A proline at the end of a run of four marks this binding site, just where the chain leads into an arginine-rich tail. Beside these loops lie strands with exposed hydrophobic side chains. The target is the histone acetyltransferase Rv0428c-like SH3 domain-containing protein from Arthrobacter.

Target sequence: MTSLYDGGVSFSTLRGVPLLLSAPLGTRVVVRFRLDDGALSDALGELTARDDVAVVSPRIVVTGRSGEISIPLDRVTLAKPVPPPPARRAPRF

The binder is a 66-residue minibinder with three helices.

Starting sequence: MSVDEIVDMFMDFLEGNPPPSEYPRNRRFFRRLFLERLRKASGEEAARVREALEEMEEYFDAFMNL

The two are predicted to dock like this:
């Protein structure tokens, strides 16, 4: 089975702002965004909130291990879904 | 170093909001850690390490092909 994440699911290849506006909350994503000084940073986590696009300067929230980060959609340069984190074999307390 | 510890270090790196310029060096570093662990492993342990390595490469592919 060498071919089959392409199985007619063109919408599952959404990227960028369209992905962030349409994905279910809880989707794991990476979001590349521009900081105030023009540098790029990547936020990895779950998409936990998004603004209505009709509001002024709509934002989304990515929640990761280090907390929440609110990103204005107009700062987003790239975004895509990512797989779940690798599973751990040993139980944790 | 266990495979779980390597995975934890890898995820700590990704979730620390790194600049994209850090990806190539860190990909090579973690790849080496997984490969060194794989050389010492056998049987089901080796299968787990190989799986973790593949998942790491998939993560880096996703981040570096943005």
């Amino acid at each position: 089975m060498t071919s089959l994440y392409d199985g007619g699911v063109s919408f599952s290849t959404l990227r960028g702002v369209p992905l962030l506006l349409s994905a279910p909350l809880g989707t794991r994503v990476v979001v590349r965004f521009r900081l105030d000084d023009g540098a790029l940073s990547d936020a990895l986590g779950e998409l936990t909130a998004r603004d209505d696009v009709a509001v002024v300067s709509p934002r989304i929230v990515v929640t990761g291990r280090s907390g929440e980060i609110s990103i204005p959609l107009d700062r987003v340069t790239l975004a895509k879904p990512v797989p779940p984190p690798p599973a751990r074999r040993a139980p944790r307390f | 170093m266990s495979v779980d510890e390597i995975v934890d270090m890898f995820m700590d790196f990704l979730e620390g909001n790194p600049p994209p310029s850090e990806y190539p060096r860190n990909r090579r570093f973690f790849r080496r850690l997984f490969l060194e662990r794989l050389r010492k492993a056998s049987g089901e342990e080796a299968a787990r390490v190989r799986e973790a390595l593949e998942e790491m490469e998939e993560y880096f592919d996703a981040f570096m092909n943005l």

All structures and binding effects here are model predictions, so experiments could tell a different story.

## Round 1: R48Y

The binder's R48, on helix 3, hydrogen-bonds to the backbone of target A87 and rests against target R89, another positive charge. Introducing R48Y leaves predicted affinity about the same. Tyrosine keeps the hydrogen bond but loses the R89 contact, so relief from repulsion may offset lost packing. The starting design remains the current lead.

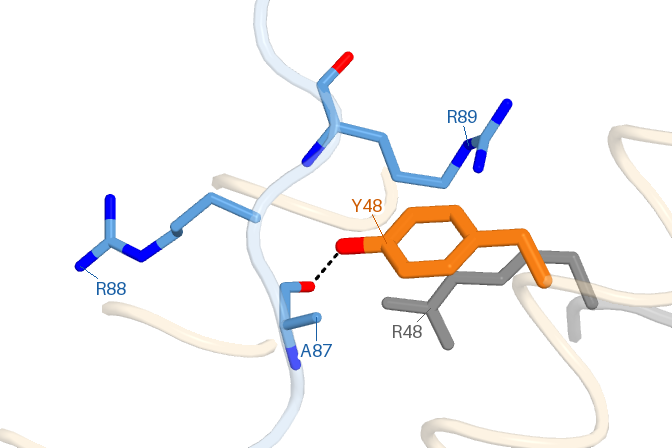
R48Y near target A87, R88 and R89, with the old side chain in gray, the new one in orange and target residues in blue. The close-ups each come from a single predicted structure, whose polar contacts are dashed; the description keeps to bonds found in a majority of the models.

## Round 2: D12N/N17L

On helix 1, D12 forms a salt bridge with target R65, while N17, in the following loop, hydrogen-bonds to target S41 and D42. The predicted effect of D12N/N17L is favorable, and both swaps are kept.

N12 holds R65 through a hydrogen bond. L17 keeps its backbone bond to S41 and trades the D42 bond for packing against target A43 and I69. Covering those hydrophobic residues plausibly helps, though this round cannot separate the swaps.

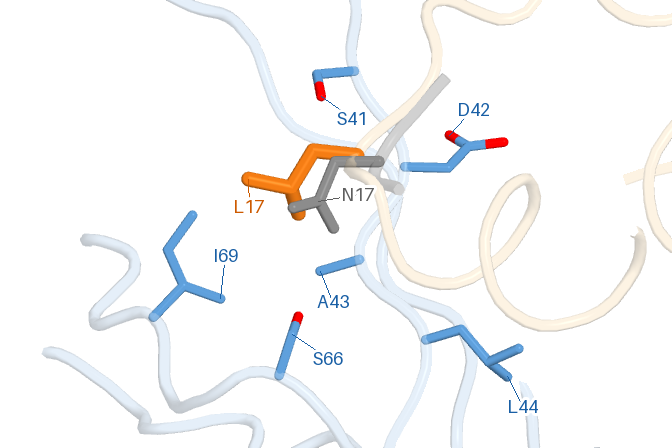
N17L among target S41, D42, A43, L44, S66 and I69.

## Round 3: F63P

F63, late in helix 3, lies against target V30 and L44, and its backbone hydrogen-bonds to target R32. With F63P, the binder is expected to bind far less strongly, and the swap is dropped. No reliable pose emerges. Proline cannot donate a backbone hydrogen bond and probably distorts this end of the helix.

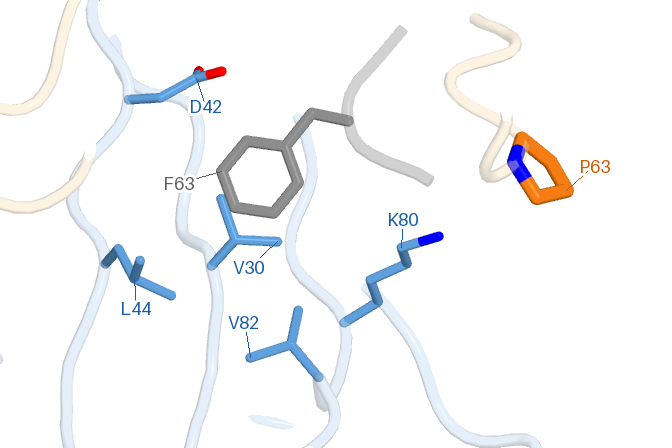
F63P laid onto the earlier design's pose, near target V30, L44 and V82.

## Round 4: D4W/Y23R

D4, on helix 1, hydrogen-bonds to the backbone of target R89. Y23, on helix 2, touches and hydrogen-bonds to target D42. As modelled, D4W/Y23R is a large loss for binding, so the current lead stays. The variant cannot be placed with confidence, leaving no contacts to explain the loss and no way to blame either swap alone.

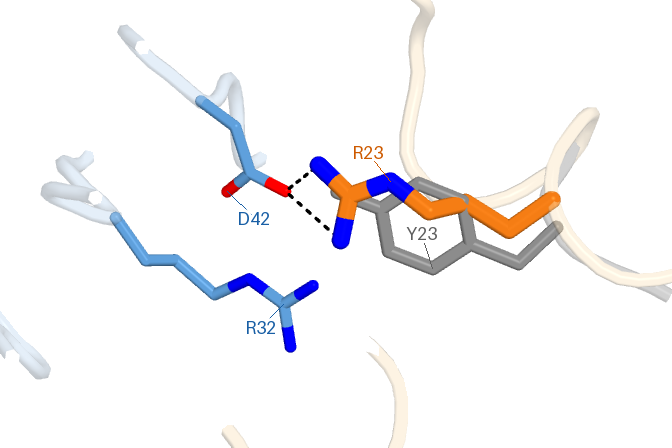
Y23R with target R32 and D42.

## Round 5: D4N/R48D

Binder residues D4 and R48 both meet target R89, the first by bonding to its backbone and the second by packing. The D4N/R48D form is predicted to grip the target more tightly and becomes the current lead.

N4 keeps the hydrogen bond and adds contact with target R88. D48 stays against R89, bonds to it through the backbone and forms a salt bridge with target R92. The binder's E51 and E55 now pair with R89, although its E15 loses a bridge to target R28. Together, the swaps seem to match helix 3 better to the positive tail.

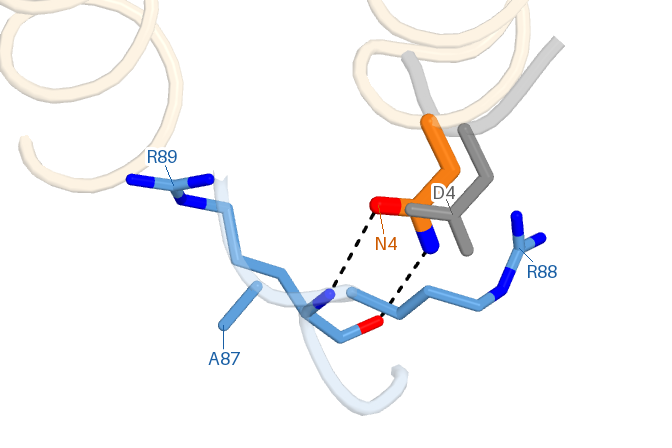
D4N beside target A87, R88 and R89.

## Round 6: V7D

V7, on helix 1, sits against target P86, the last of the four prolines. Against the current lead, the V7D variant is predicted to bind more weakly and is set aside. Aspartate gains a salt bridge to target R89 but gives up P86. The charge pair apparently cannot replace nonpolar contact with the proline ring.

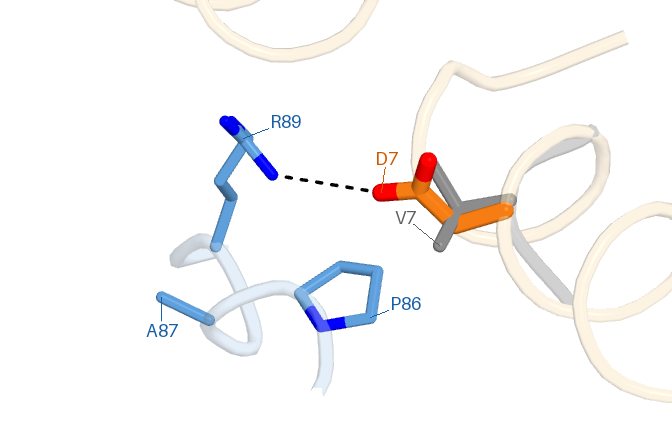
V7D near target P86, A87 and R89.

## Round 7: A62I

A62, on helix 3, uses its backbone to hydrogen-bond to target K80. Introducing A62I increases predicted affinity, and the swap is carried forward. In place of that bond, isoleucine packs against target P83. The larger side chain likely reaches a part of the proline run that alanine leaves uncovered.

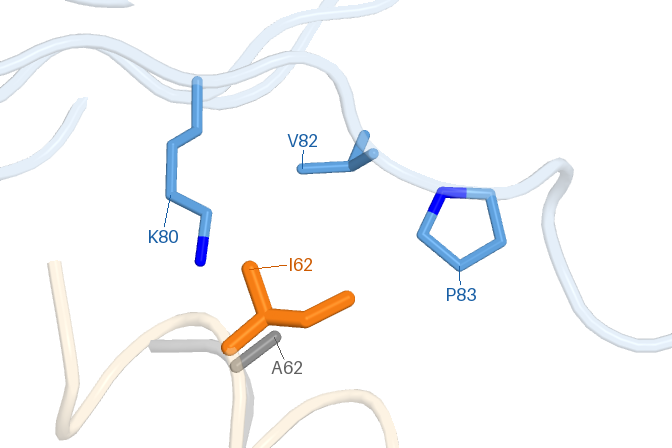
A62I with target K80, V82 and P83.

## Round 8: V7D

With I62 in place, the binder's V7 still rests on target P86. The computed effect of V7D in this setting is unfavorable, so valine stays. Aspartate only grazes target R89, seemingly offering little in return for the lost proline contact.

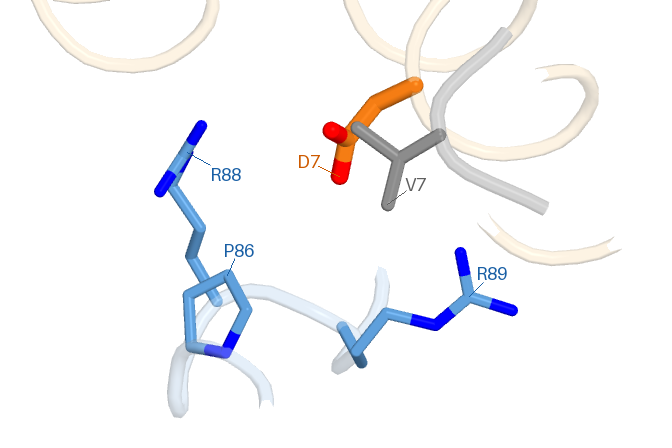
V7D beside target P86, R88 and R89.

## Round 9: L66W

L66, the binder's terminal residue, nestles among target V30, R32, L78 and K80. Given L66W, the binder is expected to bind less strongly, and leucine is retained. Tryptophan touches the same residues plus target A79, while the binder's N12 loses its bond to target R65. The bulky ring may shift how the binder sits, though the local contacts alone do not explain the loss.

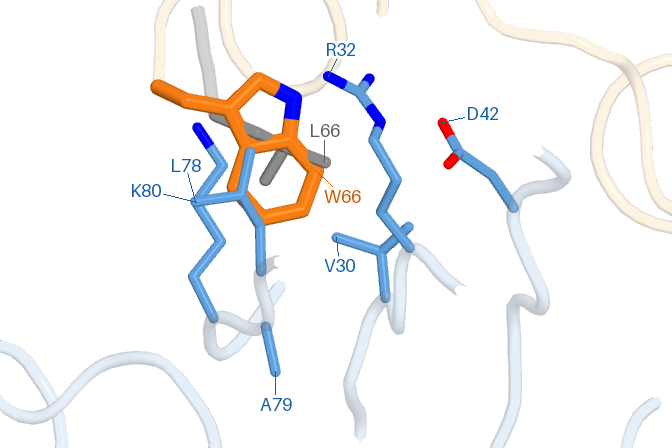
L66W among target V30, R32, L78, A79 and K80.

## Round 10: E44V

The binder's E44, on helix 3, lies against target R92 and forms a salt bridge with it. E44V comes out as a large predicted loss for binding and is discarded. There is no dependable pose to inspect. Valine removes the charge and is also less comfortable in a helix, and either could matter.

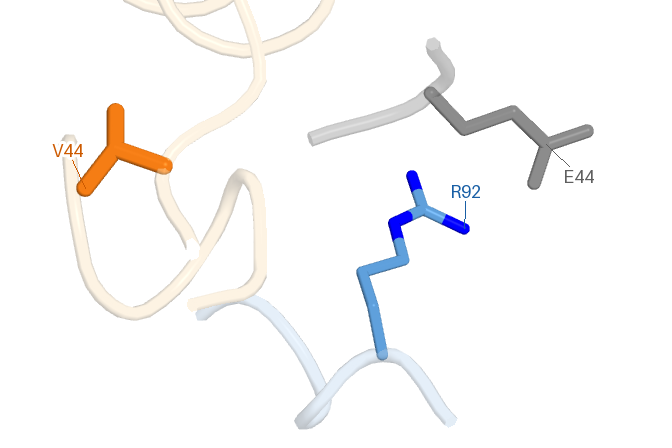
E44V laid onto the earlier design's pose, beside target R92.

## Round 11: F63I

The binder's F63 now touches target V30, L44 and V82, with its backbone bonded to target R32. The F63I form grips more tightly in the prediction and takes over as the current lead.

Isoleucine keeps the V30 contact and the R32 bond, while the binder's Y59 picks up L44 and V82. A smaller side chain that preserves the helix may let this neighboring tyrosine settle in.

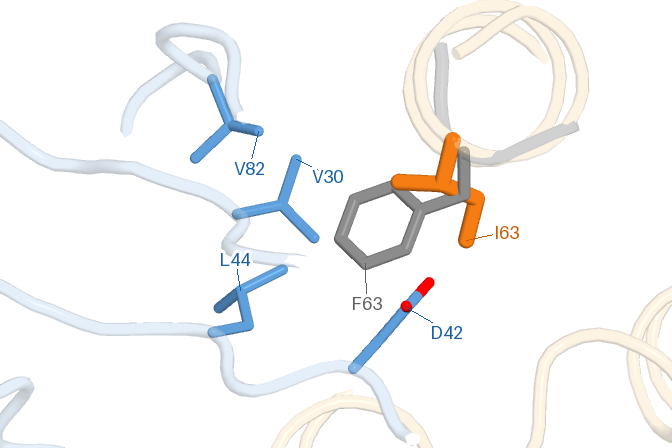
F63I with target V30, D42, L44 and V82.

## Round 12: D48R/L66F

The binder's D48 touches target R89 and pairs with R92, while its L66 sits among target V30, R32, L78 and K80. Compared with the current lead, D48R/L66F is predicted to bind more weakly, and neither swap is kept.

Phenylalanine has the same partners as leucine. R48, however, puts positive charge beside R89, and the salt bridges from binder positions 48, 51 and 55 disappear. Charge reversal is a plausible cause, but it is not tested alone.

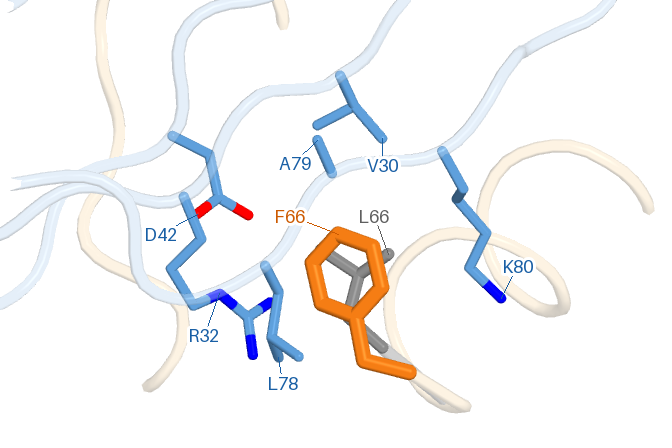
L66F among target V30, R32, L78 and K80.

## Round 13: V7D

In the design carrying I63, V7 continues to contact target P86. Introducing V7D here sharply decreases predicted affinity, and the current lead stands. Aspartate bridges to target R89, but the P86 contact goes, as do contacts from binder N4, D8 and L14 to target R88, R65 and L44, respectively. Valine may help seat much of helix 1.

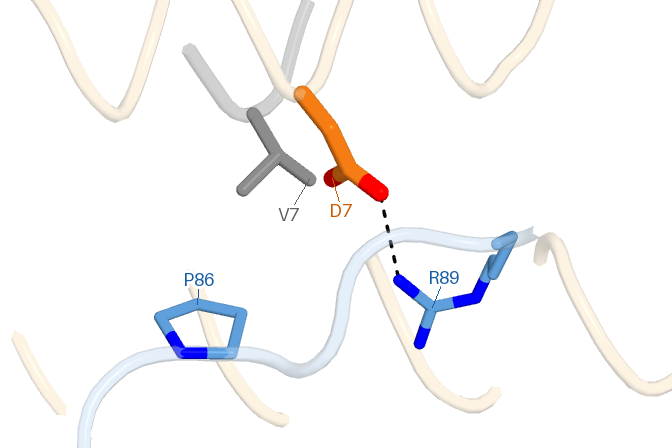
V7D with target P86 and R89.

## Round 14: E15I

E15, on helix 1, engages target R65 through packing, a salt bridge and a hydrogen bond to its backbone. The modelled effect of E15I is strongly unfavorable, so glutamate stays. Isoleucine keeps only the packing, and the binder's D8 and N12 also lose their bonds to R65. E15 appears to organize the polar network around this arginine.

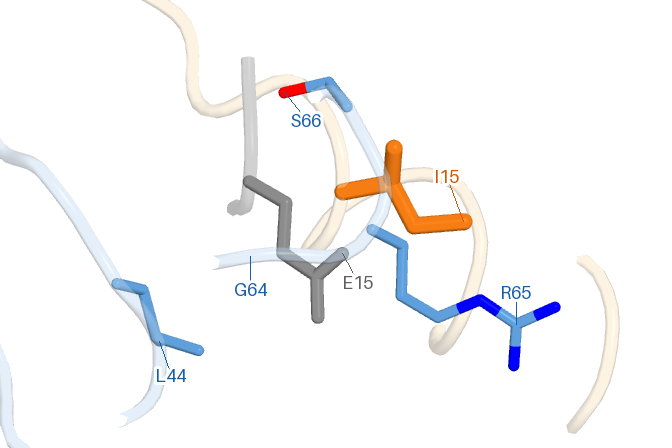
E15I near target L44, G64, R65 and S66.

## Round 15: V7L

V7L puts a longer side chain where the binder's valine meets target P86. With this swap, the binder is expected to bind about as strongly, and the current lead is unchanged. Leucine preserves the P86 contact. Elsewhere, binder V3 reaches target R89 and binder D8 loses its bridge to target R65. Nonpolar character seems to matter more at position 7 than exact shape.

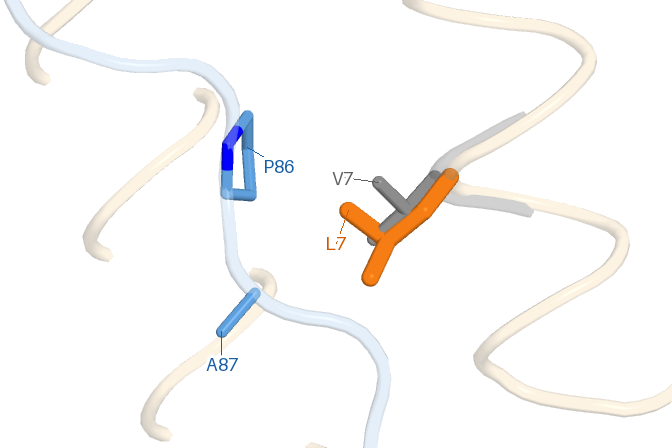
V7L beside target P86 and A87.

## Round 16: N12D/P20H

The binder's N12 hydrogen-bonds to target R65, and its P20, on helix 2, leans on target R32 and L40. By the computed comparison, N12D/P20H is a loss for binding and is not kept.

D12 makes a salt bridge with R65, and H20 adds a hydrogen bond to target D42. However, binder L17 and P18 lose their backbone bonds to target S41 and D42. Removing the rigid proline may unsettle that loop, though this pair alone cannot show it.

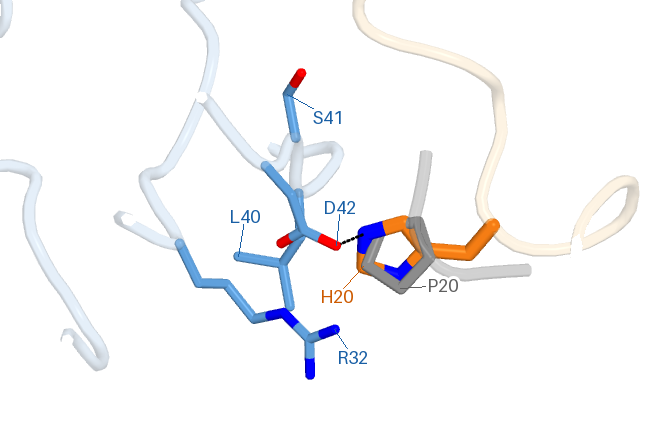
P20H with target R32, L40, S41 and D42.

## Round 17: N12D

N12D now comes alone, replacing the asparagine that hydrogen-bonds to target R65. The variant and the current lead are predicted to bind about equally, so N12 stays. The hydrogen bond becomes a salt bridge with no evident benefit. This points to P20H as the problem in round 16 and, less directly, to N17L as the gain in round 2.

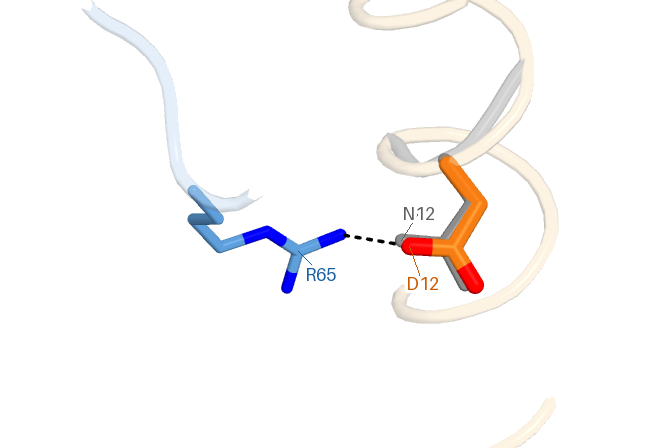
N12D beside target R65.

## Round 18: L14F

L14, on helix 1, packs against target L44. The L14F form is predicted to grip less tightly, and leucine is kept. Phenylalanine still reaches L44, but binder I63 loses its backbone bond to target R32, even as other contacts appear. The larger ring may nudge helix 3 out of its preferred position.

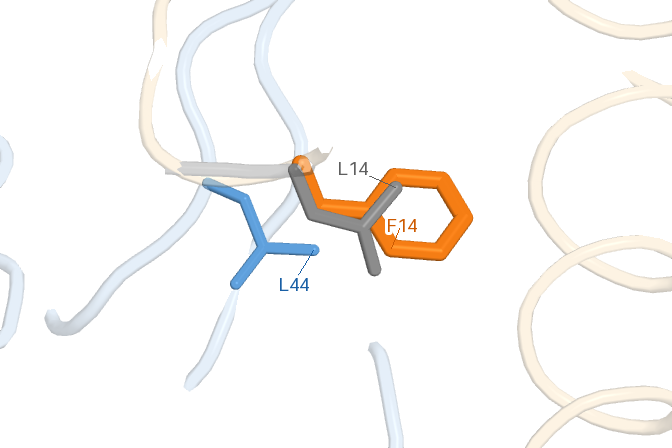
L14F against target L44.

## What this target wants

The best design comes from round 11. It carries D4N/D12N/N17L/R48D/A62I/F63I, has a confidently modelled interface and is predicted to bind far better than the start.

Final sequence: MSVNEIVDMFMNFLEGLPPPSEYPRNRRFFRRLFLERLRKASGEEAADVREALEEMEEYFDIIMNL

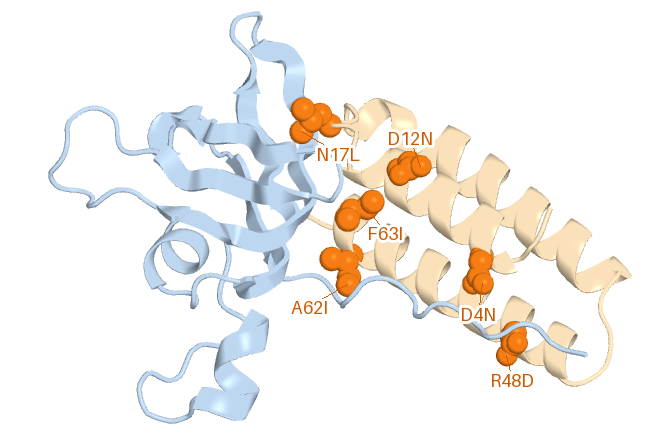
The final complex, with the target in pale blue, the binder in pale orange and side chains that differ from the start as orange spheres.

The predictions favor nonpolar cover for the target's proline run: valine or leucine at binder position 7 and isoleucine at 62, alongside Y59, which has broad contacts but was never swapped. Against the strands, they favor medium-sized aliphatic side chains, with leucine at binder positions 14, 17 and 66 and isoleucine at 63. Aromatic rings fare worse at 14, 63 and 66, although phenylalanine at 66 was tried only in a pair.

Around the target's arginines, they favor glutamate at binder position 15 for R65, and an acidic face on helix 3, made of E44, D48, E51 and E55, for target R89 and R92. Binder position 12 accepts asparagine or aspartate, while N4 is supported only together with D48.

They argue against proline at binder position 63, hydrophobic replacements for E15 or E44 and, probably, histidine in place of P20. They also repeatedly reject aspartate at 7: even on this arginine-rich target, a new salt bridge is a poor trade for contact with the proline ring.